# Nanobody design against archaeal ribosomal protein eL33

Target, large ribosomal subunit protein eL33: MEGIIKNYRRGRHTQNVRQAIIKVPNVKTKAQAFGLVGKKVRYTTSSGKIISGKIVDAHGDTGAVRAIFEKGLPGQAIGAKVEISE

Starting nanobody (VHH): QVQLVESGGGLVQPGGSLRLSCVASGFTDSDYVQNWFRQAPGKEREFVAGVNNALDVTYYADSVKGRFTVSRDDAKNTVYLQMNSLKPEDTGVYYCKRLWLRTLPTLWGQGTQVTVSS

Modelled complex:
């Protein structure tokens, strides 16, 4: 399945661009979002490199999720698709 | 090496109760999310309920809300699913899945059968 990166998460006093909020089509409730926790996410850069991560939590009440990536995401990742798999 | 093993499934009449256990073997006190899923014959695996132990928050699918309760005993590294007021629609293989939040590995258990029929 696919999702869309909506935003980054940032820590206090430091930037941590490894965390992103992802909107997932057809996932509309927090319970549905929570069921996605533990799934892999893969962002493919314009050069074809893959940055991988995991869904770690639900975000909000409308089905978005929060993921942690192994590396920081580039600015172009906002609005881009990610692959979500088991 | 960490394993997840479900137990407590069985045959029960409608309206009955079962308590499932998911035991994680291994020595970890890390923060985790653990979810219960179920799969009925001919259907896809669906989310049932889960817990984030770091935030002490539980979640339930609408179809089980008010009937099922997730609890845990961290000293035993066990998460429970208390299933009350069981219906034939609750029939399926129940799986636990755990994500450790610091290092991000995930594991599935092998499943335990729950059958609700008269």
């Amino acid at each position: 399945m696919e999702g869309i990166i909506k935003n980054y998460r940032r820590g206090r006093h430091t930037q941590n661009v490894r965390q992103a909020i992802i909107k997932v089509p057809n996932v509309k409730t927090k319970a549905q979002a929570f069921g996605l926790v533990g799934k892999k996410v893969r962002y493919t850069t314009s050069s074809g490199k893959i940055i991988s991560g995991k869904i770690v939590d639900a975000h909000g009440d409308t089905g978005a999720v929060r993921a942690i990536f192994e590396k920081g995401l580039p600015g172009q990742a906002i609005g881009a698709k990610v692959e979500i798999s088991e | 090496q960490v394993q997840l093993v479900e137990s407590g499934g069985g045959l029960v009449q409608p309206g009955g109760s079962l308590r499932l256990s998911c035991v994680a073997s291994g020595f970890t006190d890390s923060d985790y999310v653990q979810n219960w899923f179920r799969q009925a014959p001919g259907k896809e695996r669906e989310f049932v309920a889960g817990v984030n132990n770091a935030l002490d928050v539980t979640y339930y699918a609408d179809s089980v809300k008010g009937r099922f309760t997730v609890s845990r005993d961290d000293a035993k590294n066990t998460v429970y699913l208390q299933m009350n007021s069981l219906k034939p629609e609750d029939t399926g293989v129940y799986y636990c899945k755990r994500l450790w939040l610091r290092t991000l590995p995930t594991l599935w258990g092998q499943g335990t059968q729950v059958t609700v029929s008269s």

The site comprised the target's helical residues Lys30, Ala31, Phe34 and Gly35, the loop residue Val37, strand residues including Gly38 and Lys54 to Asp57, and the terminal Glu86. At the start, the nanobody's Val33, Asn35, Phe47, Asn52 and Tyr59 surrounded target Phe34, CDR3 lay across the strands, and nanobody Lys97 and Trp108 met Glu86.

All structures and binding effects were predicted by computer, and none was measured. Each round mutated the current lead, the best nanobody up to that point. Numbering is sequential along each chain and follows no antibody scheme.

## Round 1: N52I and Y59E

N52I in CDR2, together with Y59E in the same loop, was strongly disfavored by the calculation. Both original residues had rested against target Phe34, and Tyr59 also against Lys30. The variant had no reliable docked structure, so neither mutation could be singled out.

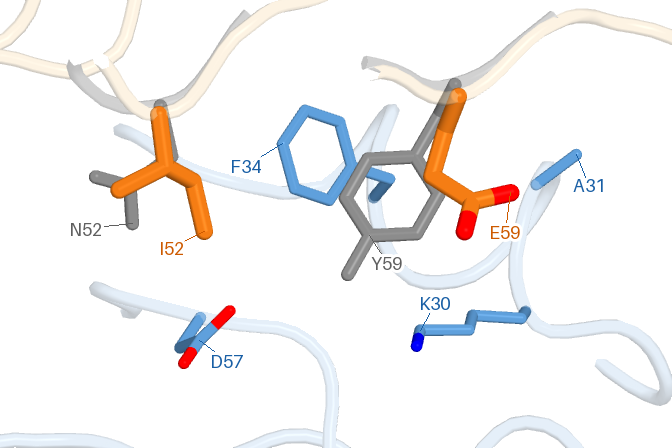
N52I and Y59E near target Lys30, Ala31 and Phe34, with old side chains gray, new ones orange and target residues blue. Dashes in these pictures mark polar contacts in a single prediction; some don't hold up in repeat predictions, and the text doesn't count them.

## Round 2: N52H

N52H alone gave a much better predicted binder and became the current lead. Like asparagine, histidine lay against target Phe34, but its flat, polar ring may have matched the aromatic surface better. Nanobody Tyr59 gained contact with target Ala31, and Leu104 with target Ile68, while framework Phe37 and Phe47 lost their contacts with target Gly35 and Ala31, respectively.

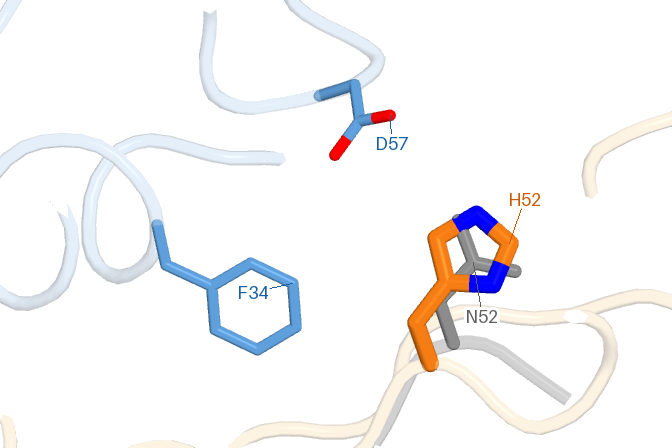
N52H with target Phe34 and Asp57.

## Round 3: N35K and L55P

The calculation heavily disfavored N35K in CDR1 with L55P in CDR2. Asn35 had packed against target Phe34 and hydrogen-bonded to its backbone, whereas Leu55 only grazed target Asp57. No dependable complex emerged. Lysine may have been too long for the backbone bond, or proline may have distorted the loop.

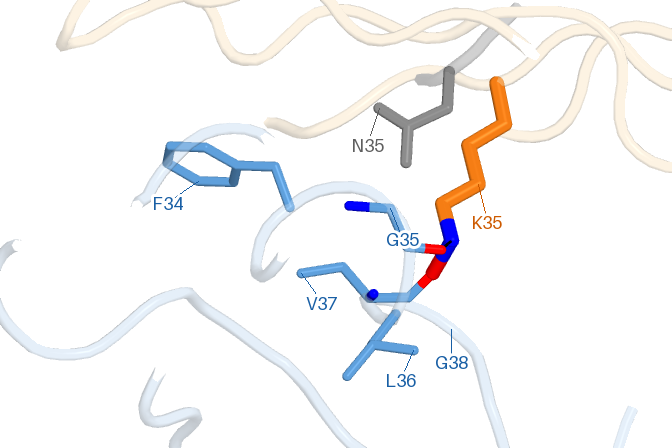
N35K beside target Phe34 through Gly38.

## Round 4: V33A and G50W

V33A in CDR1 plus G50W in CDR2 made a far poorer predicted binder. Val33 had covered target Phe34 and Val37, and Gly50 sat at the edge of Phe34. The variant could not be placed with confidence. Alanine plausibly left a gap, while tryptophan may have crowded the target ring.

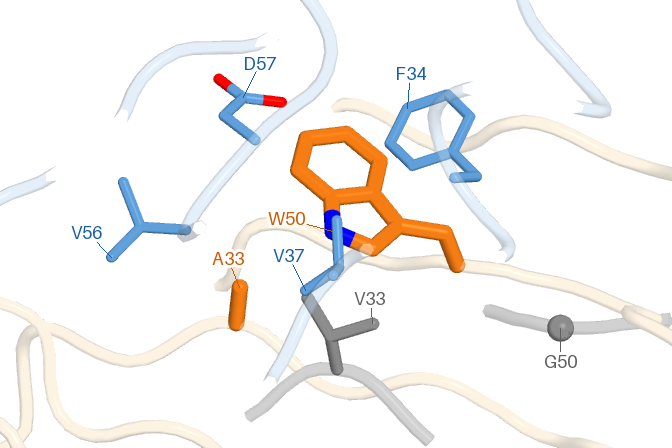
V33A and G50W near target Phe34 and Val37.

## Round 5: V33I and L55A

The V33I and L55A pair was also strongly disfavored. Ile33 retained valine's contacts with target Phe34 and Val37, Ala55 lost the faint contact with target Asp57, and nanobody Leu99 came away from target Gly38. These modest changes did not explain so large a drop.

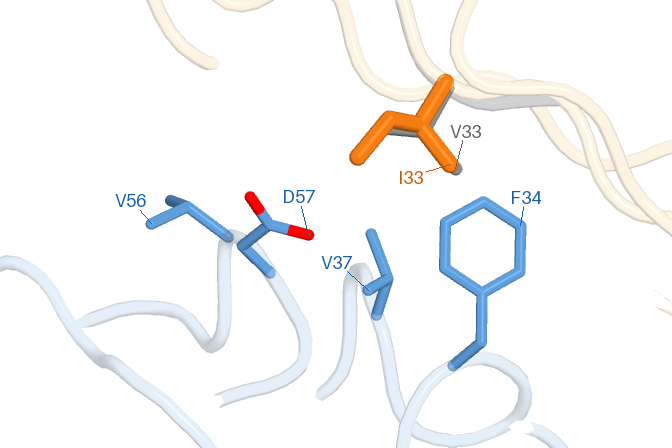
V33I with target Phe34, Val37, Val56 and Asp57.

## Round 6: L101W

With L101W in CDR3, the nanobody was a much poorer predicted binder. Leu101 had only brushed target Val56, yet tryptophan left the binding mode uncertain. The bulky indole may have disturbed the loop, though the contacts gave no clear cause.

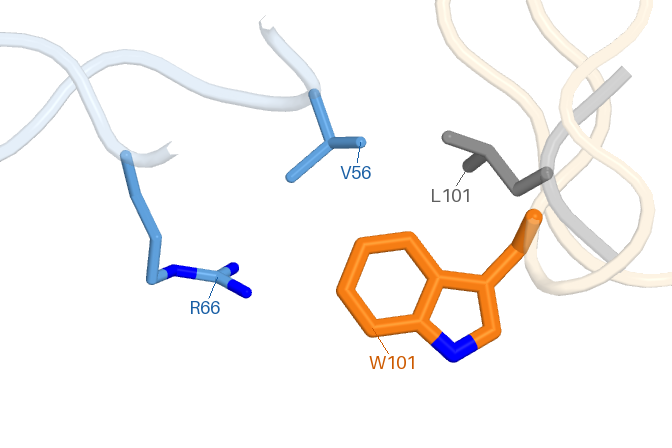
L101W near target Val56 and Arg66.

## Round 7: G50D and K97R

G50D combined with K97R in CDR3 was sharply disfavored by the calculation. Lys97 had lain against target Gly38 and formed a salt bridge with Glu86. Arginine kept the charge but changed its shape, and aspartate introduced a charge next to hydrophobic target Phe34. Either could have accounted for the lack of a credible complex.

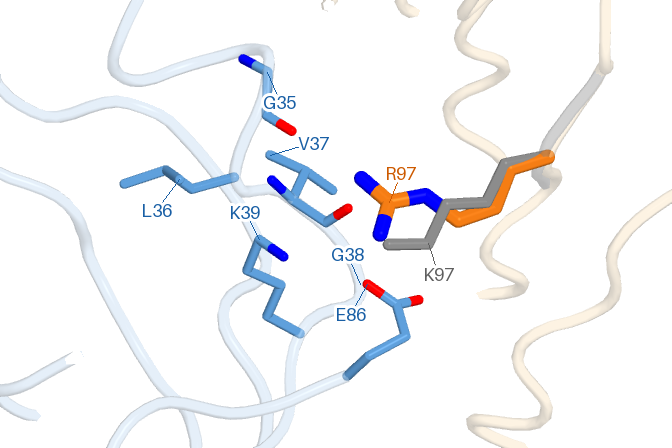
K97R laid onto the earlier design's pose, near target Val37, Gly38 and Glu86.

## Round 8: L99E and T106V

Two CDR3 mutations, L99E and T106V, produced a far poorer predicted binder. Leu99 had covered target Val37, Gly38 and Val56, while Thr106 touched Gly38 and hydrogen-bonded to target Lys54. The docking became unreliable. Burying a carboxylate on that nonpolar patch was probably costly, although the loss of threonine's hydroxyl was not tested separately.

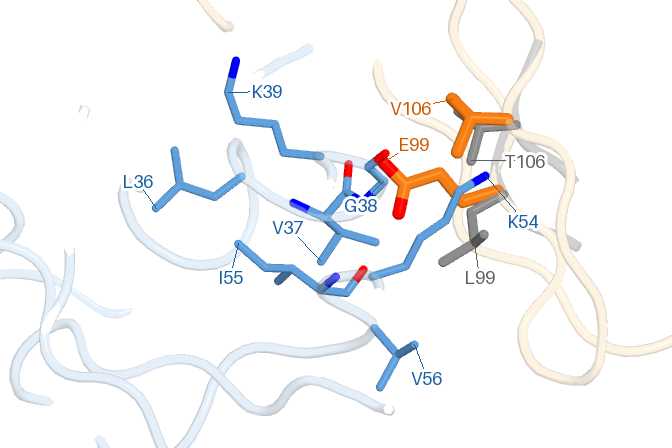
L99E and T106V laid onto the earlier design's pose, near target Val37, Gly38, Lys54 and Val56.

## Round 9: N35V and L99E

Pairing N35V with L99E was strongly disfavored as well. Valine could not supply Asn35's hydrogen bond to the target Phe34 backbone, and glutamate again replaced a hydrophobic contact residue. No trustworthy structure resulted. This added to the suspicion of Glu99 without isolating it.

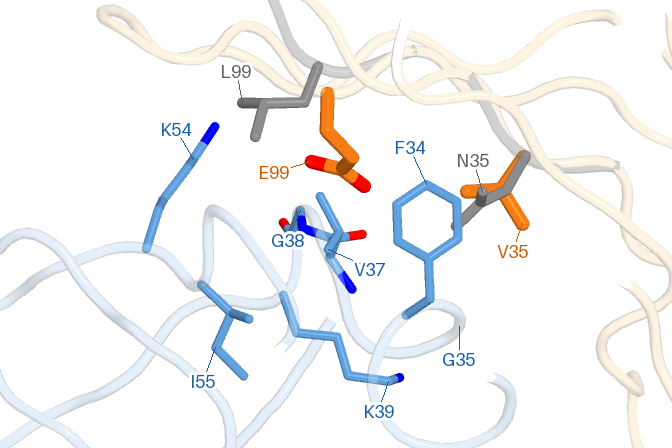
L99E and N35V laid onto the earlier design's pose, near target Phe34, Val37 and Gly38.

## Round 10: T106L

The single mutation T106L yielded a much poorer predicted binder. It removed the hydroxyl that bonded to target Lys54 and lengthened the side chain facing Gly38. The complex could no longer be modelled confidently, possibly because leucine did not fit so close to the target backbone.

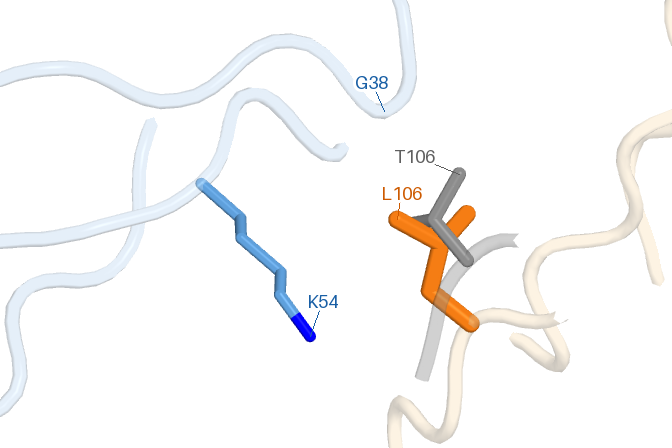
T106L with target Gly38 and Lys54.

## Round 11: A54V and T106V

The calculation favored A54V in CDR2 together with T106V, and both entered the current lead. Nanobody position 54 made no lasting target contact as either alanine or valine. Val106 stayed against target Gly38 and replaced the hydrogen bond to target Lys54 with packing. Valine has nearly threonine's shape, which suggested that size had been leucine's problem and that Glu99 had been the main liability in round 8. The gain could not be assigned to either mutation alone.

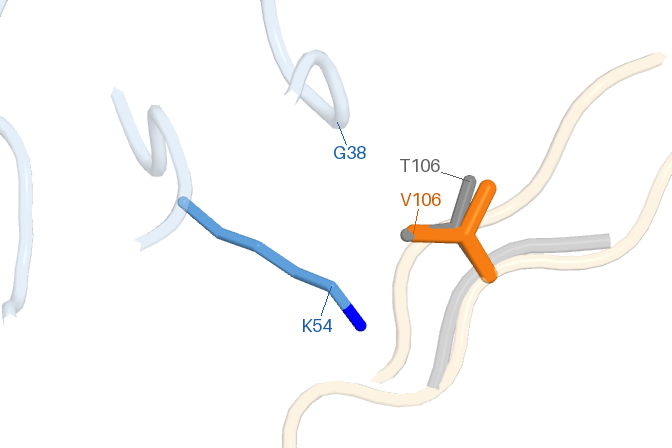
T106V with target Gly38 and Lys54.

## Round 12: L55K and P105M

L55K with P105M in CDR3 gave a better predicted binder, and both were carried forward. Where Leu55 had scarcely reached target Asp57, lysine formed a salt bridge. Met105 gave up proline's slight contact with target Lys54. The new charge pair was the likelier benefit, but removing proline might also have relaxed the loop.

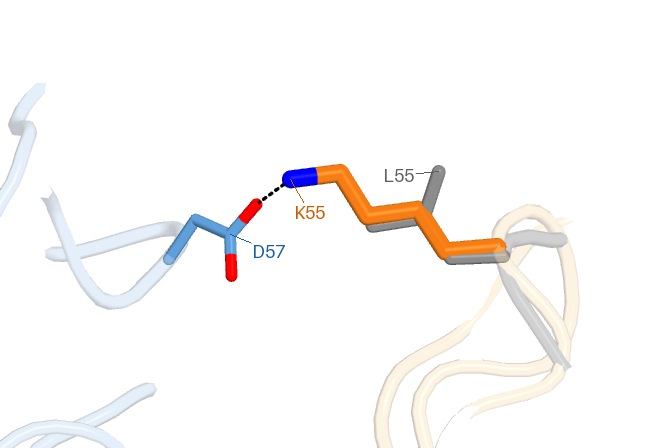
L55K with target Asp57.

## Round 13: N35D and V106M

N35D and V106M together were heavily disfavored. Asp35 lost the hydrogen bond to the target Phe34 backbone, consistent with a carboxylate's inability to donate one. Met106 only skimmed target Gly38 and Lys54, where valine had packed. The loosening spread: nanobody Lys97 lost its Gly38 contact and Glu86 salt bridge, and Trp108 no longer packed against Glu86.

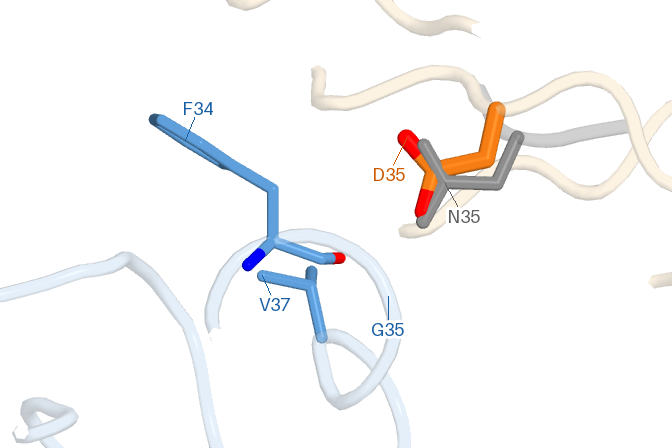
N35D with target Phe34, Gly35 and Val37.

## Round 14: N35Q and Y59R

The N35Q and Y59R variant was a poorer predicted binder. Gln35 hydrogen-bonded to the backbone of target Phe34 and Val37, but its packing moved from Phe34 to Val37. Nanobody Leu99 lost Val37, while Leu101 settled against target Val56. Arg59 kept tyrosine's contacts with target Lys30 and Phe34, lost Ala31, and brought a positive charge close to Lys30. Repulsion and the rearranged packing may both have contributed.

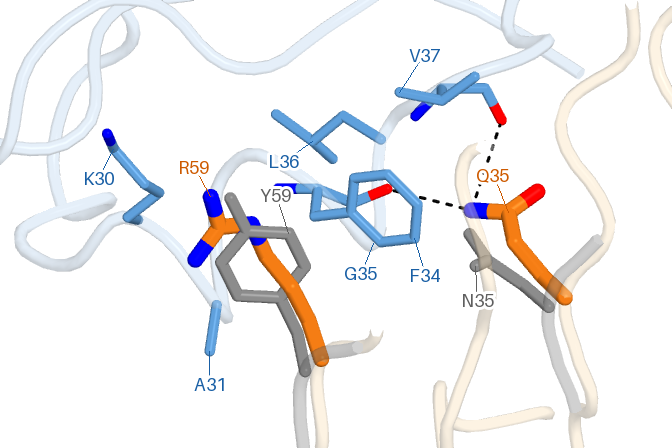
N35Q and Y59R with target Lys30, Ala31, Phe34 and Val37.

## Round 15: G50R and L104A

The calculation strongly disfavored G50R paired with L104A in CDR3. Leu104 had packed against target Ile68 and made a backbone hydrogen bond to target Lys54. No convincing complex was found. Alanine was probably too short to reach Ile68, and arginine may have been too large for glycine's place beside target Phe34.

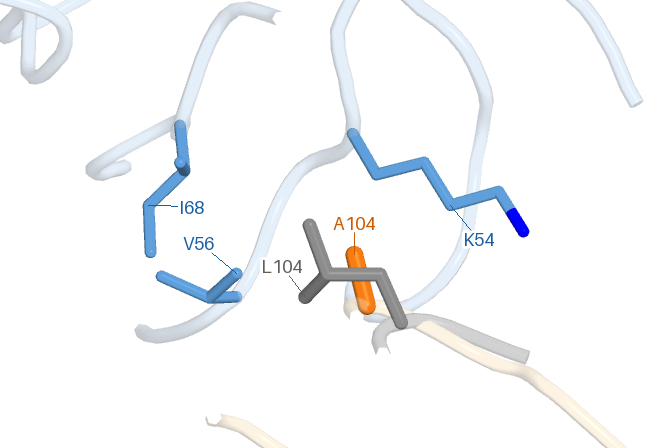
L104A near target Lys54, Val56 and Ile68.

## Round 16: V51D and L101F

V51D in CDR2 with L101F was neither favored nor disfavored, and the current lead was kept. Before and after, position 51 made only glancing contact with target Phe34, as did position 101 with target Val56. An aromatic ring was thus tolerated at 101 in this pairing, although the larger tryptophan had not been in round 6.

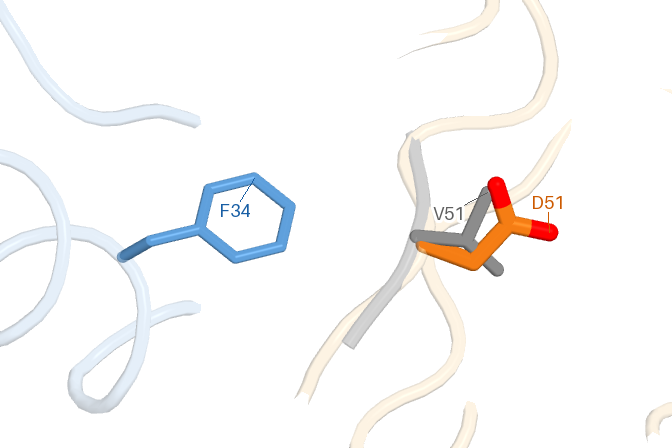
V51D near target Phe34.

## Round 17: Y59P and L104R

Y59P plus L104R gave a comparable predicted binder and was not adopted. Pro59 kept contact with target Ala31 and Phe34 but lost Lys30, while nanobody Phe37 and Phe47 regained target Gly35 and Ala31, respectively. Arg104 preserved the backbone bond to target Lys54 and the packing on Ile68, presumably through its aliphatic stem, but approached the like charge of target Arg18. Gains and losses may have cancelled.

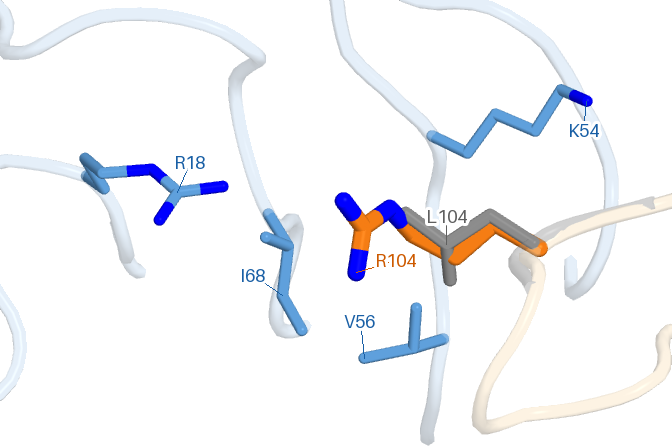
L104R with target Arg18, Lys54, Val56 and Ile68.

## Round 18: V33I and K97M

Combining V33I with K97M made a far poorer predicted binder. Ile33 again kept the contacts with target Phe34 and Val37. Uncharged Met97 lost lysine's salt bridge to target Glu86, its hydrogen bond to the Val37 backbone and most of its contact with Gly38. Nanobody Trp108 also let go of Glu86. The broken polar network was a plausible cause, but V33I had appeared in round 5's large drop too.

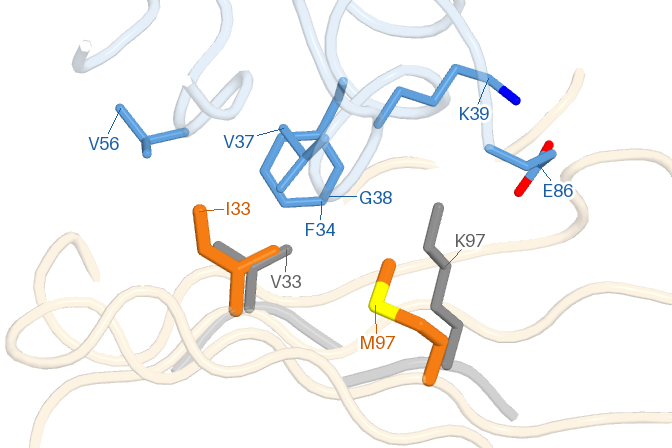
V33I and K97M with target Phe34, Val37, Gly38 and Glu86.

## Round 19: K55R and V106T

The calculation was essentially indifferent to K55R with V106T, so the current lead stood. Arg55 maintained the salt bridge to target Asp57. Thr106 kept valine's contact with target Gly38 and formed hydrogen bonds to the Gly38 backbone and target Lys54. Both swaps looked conservative, which left open how much valine itself had contributed in round 11.

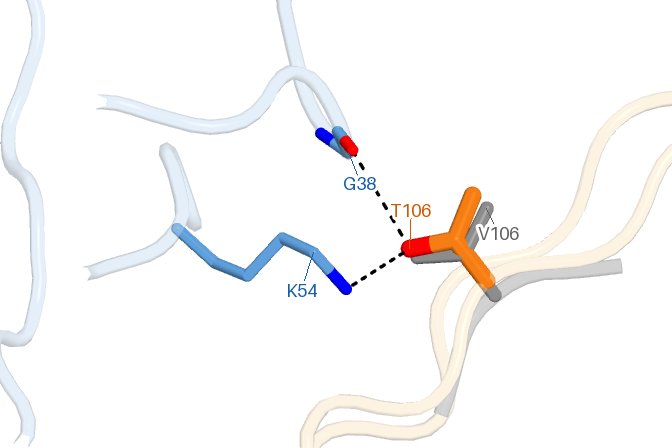
V106T with target Gly38 and Lys54.

## Final design: N52H, A54V, L55K, P105M and T106V

The best design was the lead from round 12, a much better predicted binder than the starting nanobody, with a confidently modelled interface.

Final sequence: QVQLVESGGGLVQPGGSLRLSCVASGFTDSDYVQNWFRQAPGKEREFVAGVHNVKDVTYYADSVKGRFTVSRDDAKNTVYLQMNSLKPEDTGVYYCKRLWLRTLMVLWGQGTQVTVSS

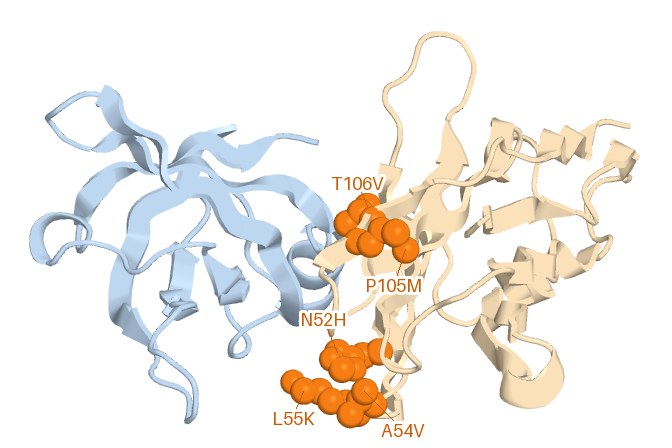
The final complex, with the target pale blue, the nanobody pale orange and side chains that differ from the start as orange spheres.

## What the target wants from a binder

The predictions favored enclosing target Phe34 with nanobody Val33, Asn35, Phe47, His52 and Tyr59. Histidine at 52 was the only gain traced to a single mutation. Position 35 appeared to need a short amide that could bond to the target backbone. Every variant that changed Val33, Asn35 or Gly50 was disfavored, although each carried a second mutation. Position 59 was more flexible, accepting proline in one pairing.

Along the strands, the predictions favored hydrophobic Leu99 over target Val37 and Val56, a side chain at 104 long enough to reach target Ile68, and a small branched residue, valine or threonine, at 106. They also favored charge pairing, with lysine or arginine at 55 facing target Asp57, and Lys97 joining Trp108 at target Glu86.

The clearest mutations to avoid were T106L and L101W, each strongly disfavored alone. Paired mutations also argued against glutamate at 99, methionine at 106, charged residues at 59 and any replacement of Lys97.